# Editing an antibody Fv against a Mor transcription activator family protein

Target, a Mor transcription activator family protein from Lachnospiraceae: MSYKKADKILPKELLEMIQQYVEGESIYIPRRTEHRRSWGDGTGIRQEIAARNSMLYRDYQDGTDPHRLADKYCLSLKSVQRILLQERRK

Starting Fv (heavy and light residues prefixed H: and L:, each chain numbered sequentially): VH: EVQLVQSGAEVKKPGESLKISCKGSGYTFTDYAIGWVRQMPGKGLEWMGDILIEEDEPYYSEKFKVQVTISADKSISTAYLQWSSLKASDTAMYYCARVENFWSGNLAYWGQGTLVTVSS VL: DIVMTQTPLSLSVTPGQPASISCRSSQSLLDPGGKNELHWYLQKPGQSPQLLIYEASNRFEGVPDRFSGSGSGTDFTLKISRVEAEDVGVYYCMQAIQPPYTFGQGTKVEIK

The predicted pose of the binder on its target:
Amino acid sequence: MSYKKADKILPKELLEMIQQYVEGESIYIPRRTEHRRSWGDGTGIRQEIAARNSMLYRDYQDGTDPHRLADKYCLSLKSVQRILLQERRK
Amino acid sequence: EVQLVQSGAEVKKPGESLKISCKGSGYTFTDYAIGWVRQMPGKGLEWMGDILIEEDEPYYSEKFKVQVTISADKSISTAYLQWSSLKASDTAMYYCARVENFWSGNLAYWGQGTLVTVSS
Amino acid sequence: DIVMTQTPLSLSVTPGQPASISCRSSQSLLDPGGKNELHWYLQKPGQSPQLLIYEASNRFEGVPDRFSGSGSGTDFTLKISRVEAEDVGVYYCMQAIQPPYTFGQGTKVEIK
């Protein structure tokens, strides 16, 4: 199985979003399913990330510590801390 | 060893522009934010703002928002503080510091400071 | 903006004696995770500030154990159990619970 360099094939913004979950590793990207709606462009992904970040911040305000947020949302601790800071600054 | 090395002292006249620098070494520069702190002669410390290096996202204290620009160049591990038009009231010591924990905001590693003197 | 008030503003201490510095905030510094976002710095004469205590009570690496921090919410204390000559300088508390981050006015500690 060959691998491809992500920075050569993905837009910078999308790569940065992926790095919130995984960095410095190889990952498998499954083939698209033909039966999914064709609707799901970059706008939809940004809205989903914004909704996730808002929920994460609400959970934090309700008393969930950053380590548990990292587990719950499948994010690195650093990404959680960055999201919390950005949400507080809005 | 974590080090922040700032550019040298500056003597300027009112109305001149200035860009001072803070170069980080001994760590992954993009993993942290860099904060800027002002100390006017004989006065205390004032937080001016910071920049999330990876995101290239500056944040300003309202007091300084229109007075300075905070920026960075990831390729050379350097953060910047700049003025488009200096005033005599900008005479101060300026420190950069690494933000150790994005959420906690503690400033563990400080540059040596850059003295900016603005006078006729 | 959160106002940080330090007392005293100046402190003259006999070597070997204890010193205590108070920092009071206009709003609680306790975050939802149960941590106080209050940090203490020392600026020795002619030097950059250095971190002493983070999150109210944790000593930063290399800071002598004669320094301790305590308090929660709005009232915080830095204690030096026995002041040494190298401890002279200006001590600042700083809140980082919300921007803009703000410092206290500073407490100048000197040896008499």
């Amino acid at each position: 199985m060959s691998y491809k360099k992500a920075d050569k094939i993905l837009p910078k913004e999308l790569l940065e979003m992926i790095q919130q979950y995984v960095e410095g590793e190889s990952i498998y990207i499954p083939r698209r399913t033909e039966h999914r709606r064709s609707w799901g462009d970059g706008t939809g992904i940004r809205q989903e990330i914004a909704a996730r970040n808002s929920m994460l911040y609400r959970d934090y305000q309700d008393g969930t510590d950053p380590h548990r947020l990292a587990d719950k949302y499948c994010l690195s601790l650093k990404s959680v801390q960055r999201i919390l800071l950005q949400e507080r600054r809005k | 060893e974590v080090q922040l090395v700032q550019s040298g002292a500056e003597v300027k006249k009112p109305g001149e522009s200035l860009k001072i620098s803070c170069k980080g070494s001994g760590y992954t520069f993009t993993d942290y934010a860099i904060g800027w702190v002002r100390q006017m002669p004989g006065k205390g410390l004032e937080w001016m703002g910071d920049i999330l290096i990876e995101e290239d996202e500056p944040y300003y204290s309202e007091k300084f928002k229109v007075q300075v620009t905070i920026s960075a160049d990831k390729s050379i591990s350097t953060a910047y503080l700049q003025w488009s038009s200096l005033k005599a009231s900008d005479t101060a010591m300026y420190y950069c510091a690494r933000v150790e924990n994005f959420w906690s905001g503690n400033l563990a590693y400080w540059g040596q400071g850059t003295l900016v003197t603005v006078s006729s | 903006d959160i106002v940080m008030t330090q007392t005293p503003l100046s402190l003259s201490v006999t070597p070997g004696q204890p010193a205590s510095i108070s920092c009071r905030s206009s709003q609680s510094l306790l975050d939802p995770g149960g941590k106080n976002e209050l940090h203490w710095y020392l600026q020795k004469p002619g030097q950059s500030p250095q971190l002493l205590i983070y999150e109210a009570s944790n000593r930063f690496e290399g800071v002598p154990d004669r320094f301790s921090g305590s308090g929660s919410g709005t009232d915080f204390t830095l204690k030096i159990s026995r002041v040494e000559a190298e401890d002279v300088g200006v001590y600042y508390c700083m809140q980082a619970i919300q921007p803009p981050y703000t410092f206290g006015q500073g407490t100048k500690v000197e040896i008499k």

None of these binders was made or assayed, so every structure and outcome is a computed prediction.

## Trial 1

Q: What does L:D31R do in CDR-L1?

A: It is predicted to be damaging. L:Asp31 hydrogen-bonds to target Tyr60, and a longer, positive arginine may be unable to take its place. The variant cannot be placed reliably, so its contacts are unknown.

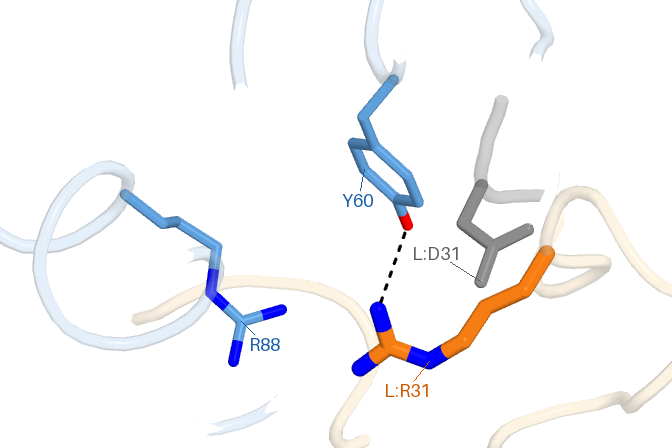
L:D31R beside target Tyr60 and Arg88, with the old side chain gray, the new one orange and the target blue. In every panel, a dashed line is a polar contact in that particular model; a bond that most other predictions lack is treated as absent in the text.

## Trial 2

Q: How does H:D31Q fare in CDR-H1?

A: The edit is predicted to be tolerated, with no real change, and is not kept. A salt bridge to target Lys78 gives way to a backbone hydrogen bond with the same residue, suggesting that this charge is dispensable.

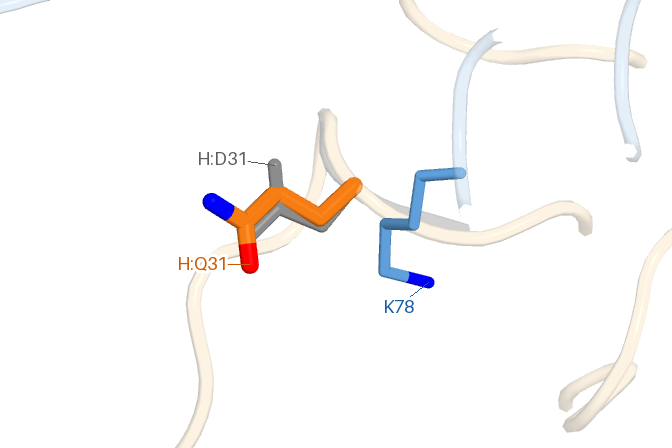
H:D31Q beside target Lys78.

## Trial 3

Q: What follows from H:D50L in CDR-H2?

A: It is predicted to be severely damaging. H:Asp50 forms a salt bridge with target Arg89, which nonpolar leucine cannot do. That is a plausible cause, although the variant's modelled position is too uncertain to inspect.

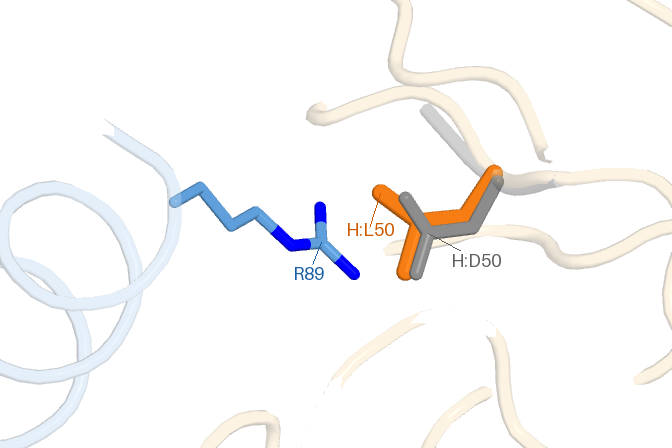
H:D50L near target Arg89, with the variant overlaid on the earlier design's pose.

## Trial 4

Q: What happens when H:E55D in CDR-H2 is paired with L:E37F in CDR-L1?

A: The pair is predicted to be strongly advantageous, and this design becomes the incumbent. H:Glu55 lies against target Arg82 and forms a salt bridge with it. The shorter aspartate gives up the packing, keeps the bridge and adds a hydrogen bond to target Gln86.

L:Glu37 has no lasting target contact, while L:Phe37 just grazes target Tyr60 and Arg88. The new hydrogen bond may help, as may removing a charge near the interface, but neither edit is tried alone.

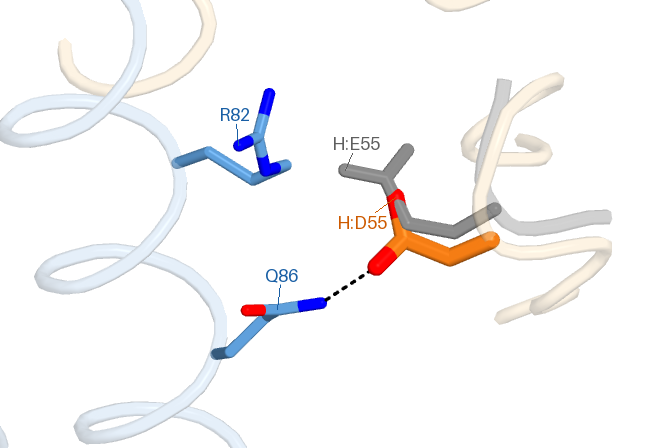
H:E55D beside target Arg82 and Gln86.

## Trial 5

Q: What is the effect of H:Y59H in CDR-H2?

A: This swap is predicted to be severely damaging. Both rings rest against target Arg89, so the contacts do not explain the loss. Tyrosine's larger, more electron-rich ring may be a better partner for a positive side chain.

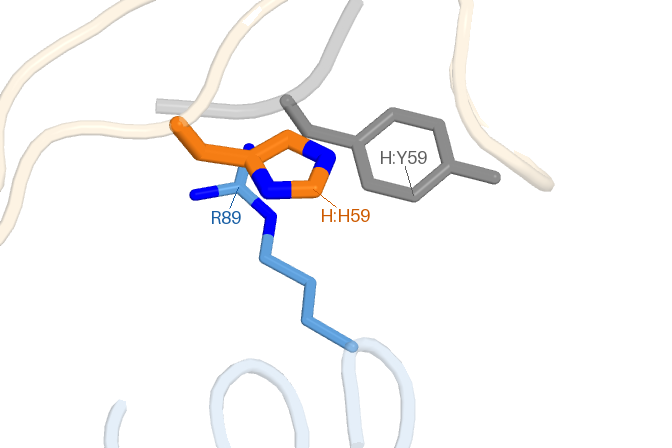
H:Y59H beside target Arg89.

## Trial 6

Q: How does H:D50L fare with H:Asp55 and L:Phe37 in place?

A: Again it is predicted to be severely damaging, and again no trustworthy pose emerges. The carried edits apparently cannot make up for removing the acid that pairs with target Arg89.

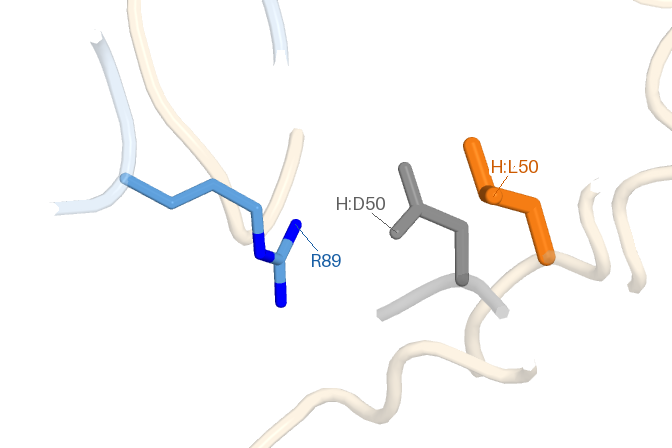
H:D50L near target Arg89.

## Trial 7

Q: What comes of H:F102V in CDR-H3?

A: Valine is predicted to be advantageous and is carried forward. H:Phe102 spans target Lys78, Gln81 and Arg82. Valine keeps the last two, while H:Tyr32 takes over at Lys78 and L:Asp31 loses its packing against target Tyr60. A smaller side chain may let neighbouring loops settle more comfortably along this target helix.

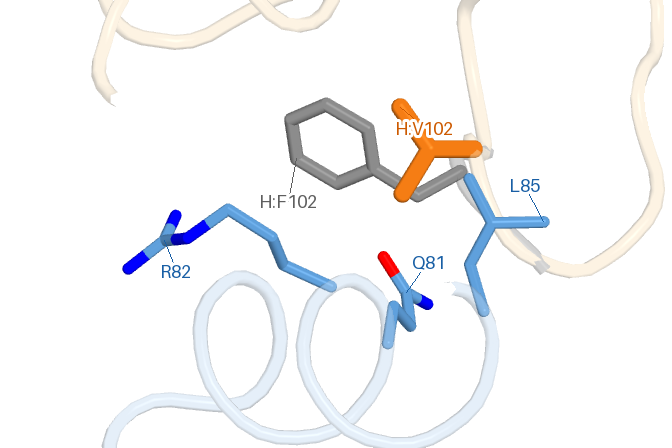
H:F102V with target Gln81, Arg82 and Leu85, the old binder overlaid on the new pose.

## Trial 8

Q: What does L:I97V do in CDR-L3?

A: It is predicted to be tolerated but neutral, so the incumbent stands. The backbone hydrogen bond to target Arg88 persists, and L:Asp31 regains its packing against target Tyr60. A bond made through the backbone probably depends little on one side-chain methyl group.

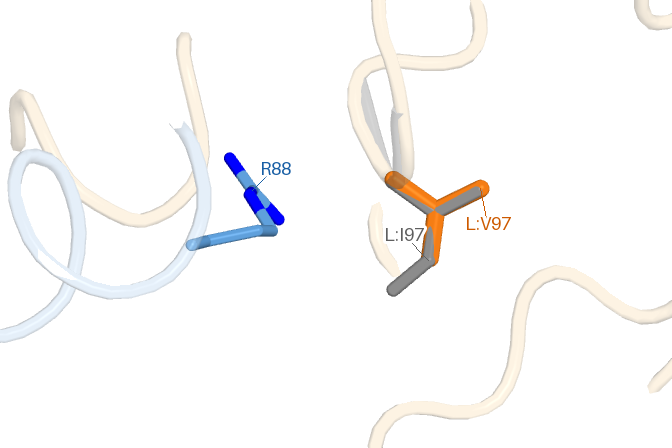
L:I97V with target Arg88, the old binder overlaid on the new pose.

## Trial 9

Q: How does CDR-H2 respond to H:Y59P?

A: Proline is predicted to be severely damaging. Tyrosine's contact with target Arg89 disappears, and proline makes no stable replacement. Packing is also lost between H:Tyr32 and target Lys78, H:Leu52 and target Gln86, and H:Asn101 and target Gln81.

Salt bridges appear from H:Asp31 to target Lys78 and from H:Asp56 to target Lys12, though H:Asp56 also nears the like-charged target Glu16. Besides removing the aromatic ring, proline may distort the backbone and shift the interface.

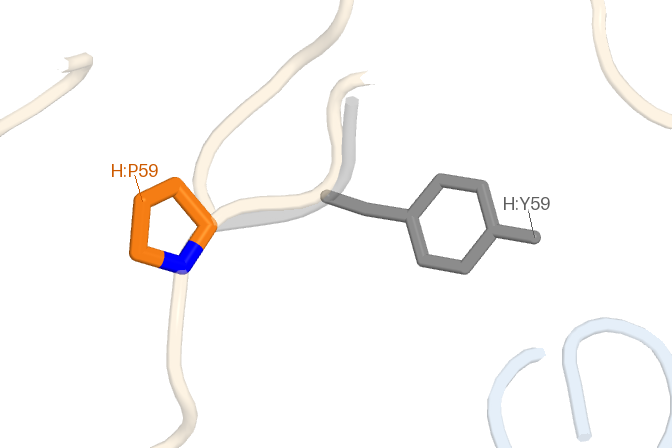
H:Y59P, the old binder overlaid on the new pose, with no target residue near enough to draw.

## Trial 10

Q: What is the result of L:P32Y in CDR-L1?

A: Predicted to be tolerated, it comes out about level with the incumbent and is not adopted. Either residue lies against target Tyr60 and Gln61, so the larger ring seems to add little. Elsewhere, H:Asp31 gains packing with target Lys78 but approaches the negative target Glu23.

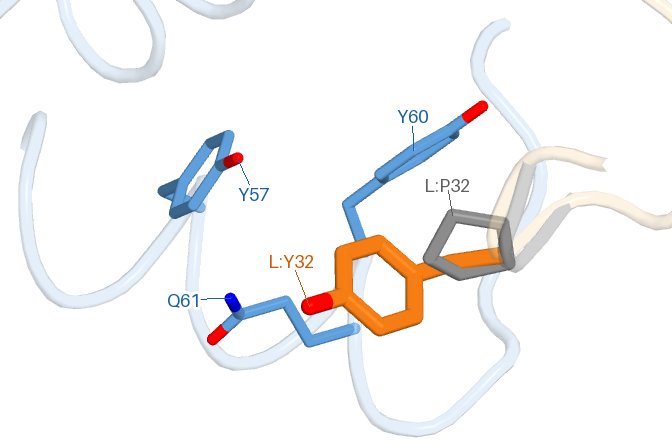
L:P32Y with target Tyr57, Tyr60 and Gln61, the old binder overlaid on the new pose.

## Trial 11

Q: What happens with H:W103L in CDR-H3?

A: The edit is predicted to be advantageous and joins the incumbent. H:Trp103 hydrogen-bonds to target Tyr60 and packs against it and target Gln81, Leu84, Leu85 and Arg88. Leucine retains the packing with Tyr60, Gln81 and Leu84, along with a backbone hydrogen bond to Arg88.

Meanwhile, H:Val102 picks up target Leu85, and L:Asp31 packs against Tyr60 again. Leucine touches less itself, but may fit this largely hydrophobic patch in a way that lets its neighbours close in.

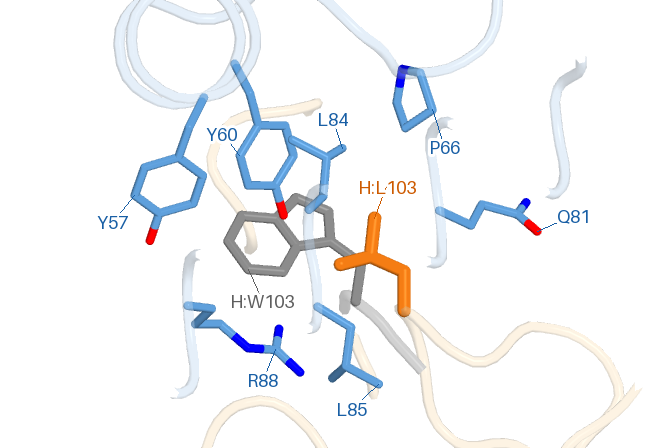
H:W103L among target Tyr57, Tyr60, Pro66, Gln81, Leu84, Leu85 and Arg88.

## Trial 12

Q: How does the isomer swap H:L103I compare?

A: Isoleucine is predicted to be damaging. It keeps target Leu84 and the backbone bond to target Arg88, but trades packing with Tyr60 and Gln81 for Leu85 and Arg88. H:Glu100 gains a backbone hydrogen bond to target Lys78. Branching nearer the backbone may stop the side chain from bridging the two target helices as leucine does.

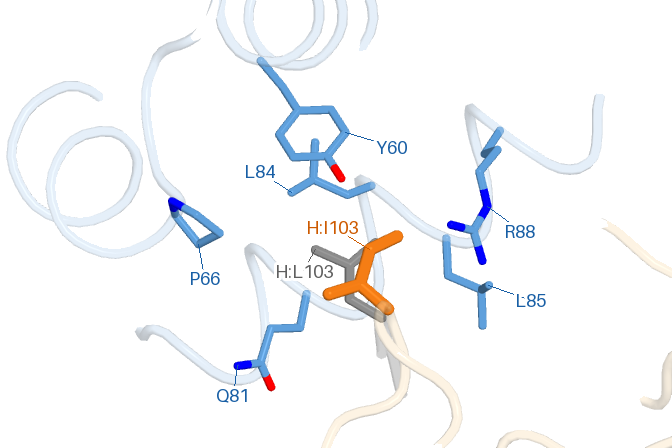
H:L103I among target Tyr60, Pro66, Gln81, Leu84, Leu85 and Arg88.

## Trial 13

Q: What does L:F37W bring to CDR-L1?

A: It is predicted to be damaging. Both rings only brush target Tyr60 and Arg88, so the contacts leave the result unexplained. The bulkier indole might crowd the nearby binder loops.

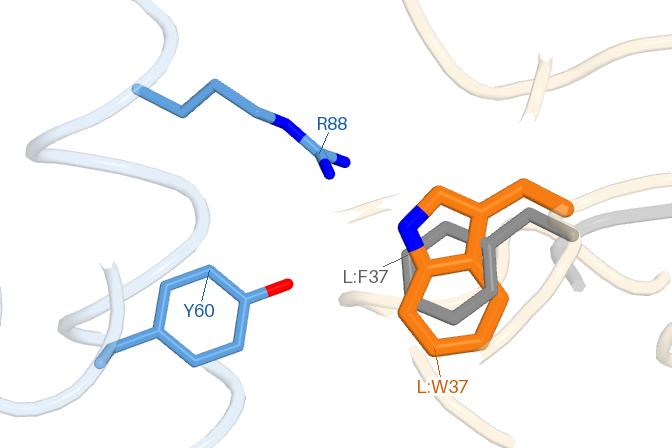
L:F37W near target Tyr60 and Arg88.

## Trial 14

Q: How does L:I97L fare in CDR-L3?

A: Leucine is predicted to be tolerated, making little difference, and isoleucine stays. The backbone hydrogen bond to target Arg88 survives, as it does with valine, suggesting that the exact aliphatic shape matters little here.

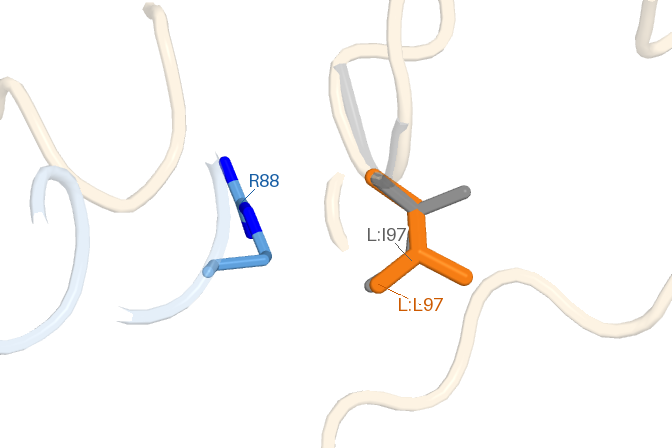
L:I97L beside target Arg88.

## Trial 15

Q: What follows from H:L103D in CDR-H3?

A: Aspartate is predicted to be damaging. It still touches target Gln81 and Leu84, and both it and L:Asp31 gain salt bridges to target Arg88. However, this position and L:Pro32 lose their packing against target Tyr60. Its backbone bond to Arg88 goes too, as do that of L:Ile97 and the hydrogen bond from H:Asn101 to Gln81. The new bridges apparently do not repay placing a charge in a hydrophobic patch.

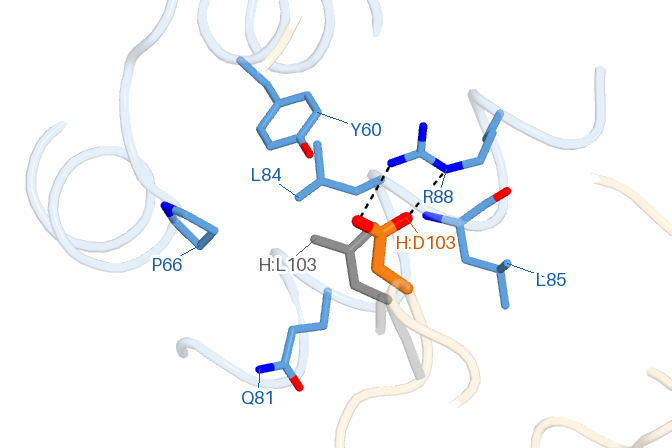
H:L103D among target Tyr60, Pro66, Gln81, Leu84, Leu85 and Arg88.

## Trial 16

Q: What is the effect of H:D50N in CDR-H2?

A: The amide is predicted to be severely damaging. It makes no consistent target contact, and target Arg89 loses both the H:Asp50 salt bridge and its hydrogen bond with L:Tyr101. H:Glu57 bridges to Arg89 instead, H:Tyr59 reaches target Leu85, and H:Glu100 gains a backbone bond to target Lys78, but these do not compensate. Since asparagine is about aspartate's size, this result and the leucine trials point to a need for negative charge here.

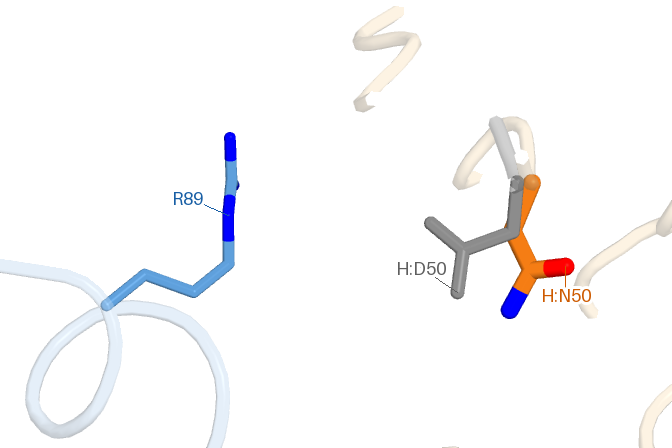
H:D50N near target Arg89.

## Trial 17

Q: What comes of L:G33H in CDR-L1?

A: Histidine is predicted to be damaging. L:Gly33 only skims target Tyr60, Gly63, Thr64 and Asp65. Histidine hydrogen-bonds to the backbone of Tyr60 and Thr64 and presses against Tyr60 and Gly63, while H:Glu54 and H:Glu57 gain packing with target Arg82 and Gln86, respectively.

Yet target Gln81 loses its hydrogen bond with H:Asn101 and its packing with both H:Asn101 and H:Leu103. Added bulk at this edge may tilt the target away from CDR-H3.

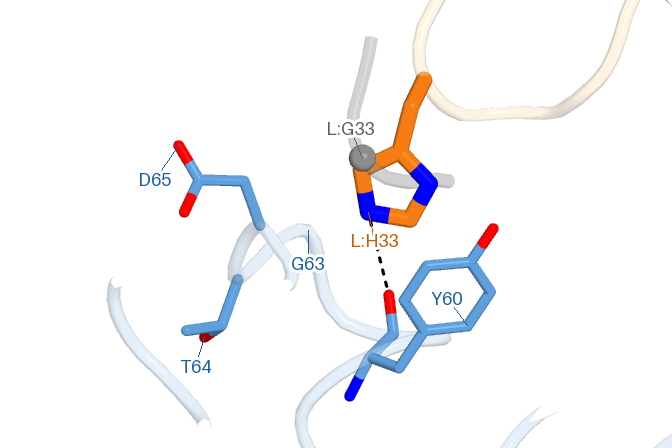
L:G33H beside target Tyr60, Gly63, Thr64 and Asp65.

## What this target wants from a binder

The best design carries H:E55D, H:F102V, H:W103L and L:E37F, a combination predicted to be strongly advantageous over the start, with a confidently modelled interface.

Its sequence: VH: EVQLVQSGAEVKKPGESLKISCKGSGYTFTDYAIGWVRQMPGKGLEWMGDILIEDDEPYYSEKFKVQVTISADKSISTAYLQWSSLKASDTAMYYCARVENVLSGNLAYWGQGTLVTVSS VL: DIVMTQTPLSLSVTPGQPASISCRSSQSLLDPGGKNFLHWYLQKPGQSPQLLIYEASNRFEGVPDRFSGSGSGTDFTLKISRVEAEDVGVYYCMQAIQPPYTFGQGTKVEIK

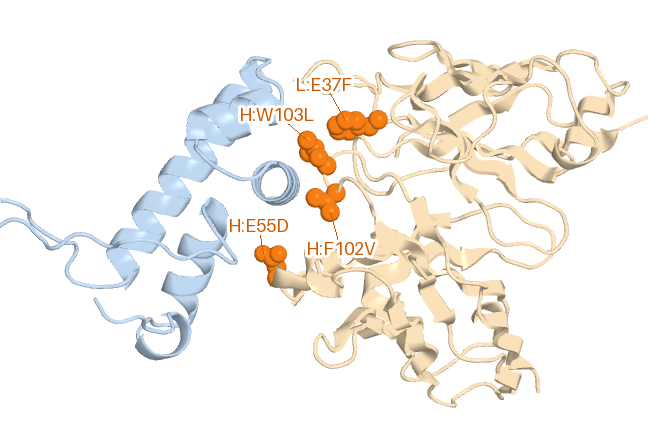
The whole final complex, with the target pale blue, the binder pale orange and side chains that differ from the start as orange spheres.

The predictions favor surrounding target Arg89 with the charge of H:Asp50 and the ring of H:Tyr59, joined by a hydrogen bond from L:Tyr101. Every replacement tried at the first two positions carries a large predicted cost. Nearby, acids H:Glu54 and H:Asp55 pair with target Arg82, while H:Asp55 and H:Glu57 hydrogen-bond to target Gln86. The evidence for H:Asp55 and L:Phe37 applies only to the pair.

In CDR-H3, the models prefer moderately sized aliphatic residues to large aromatics: H:Val102 along target Gln81, Arg82 and Leu85, and H:Leu103 between target Tyr60, Gln81 and Leu84. In CDR-L1, they favor keeping L:Asp31 and the small L:Gly33 beside Tyr60. H:Asp31, L:Pro32 and L:Ile97 accept the replacements tried.

The predictions argue against isoleucine or aspartate in place of H:Leu103, arginine in place of L:Asp31, and extra bulk at L:Gly33 or L:Phe37. They also caution against adding contacts at the expense of those already made with target Tyr60, Gln81 and Arg89.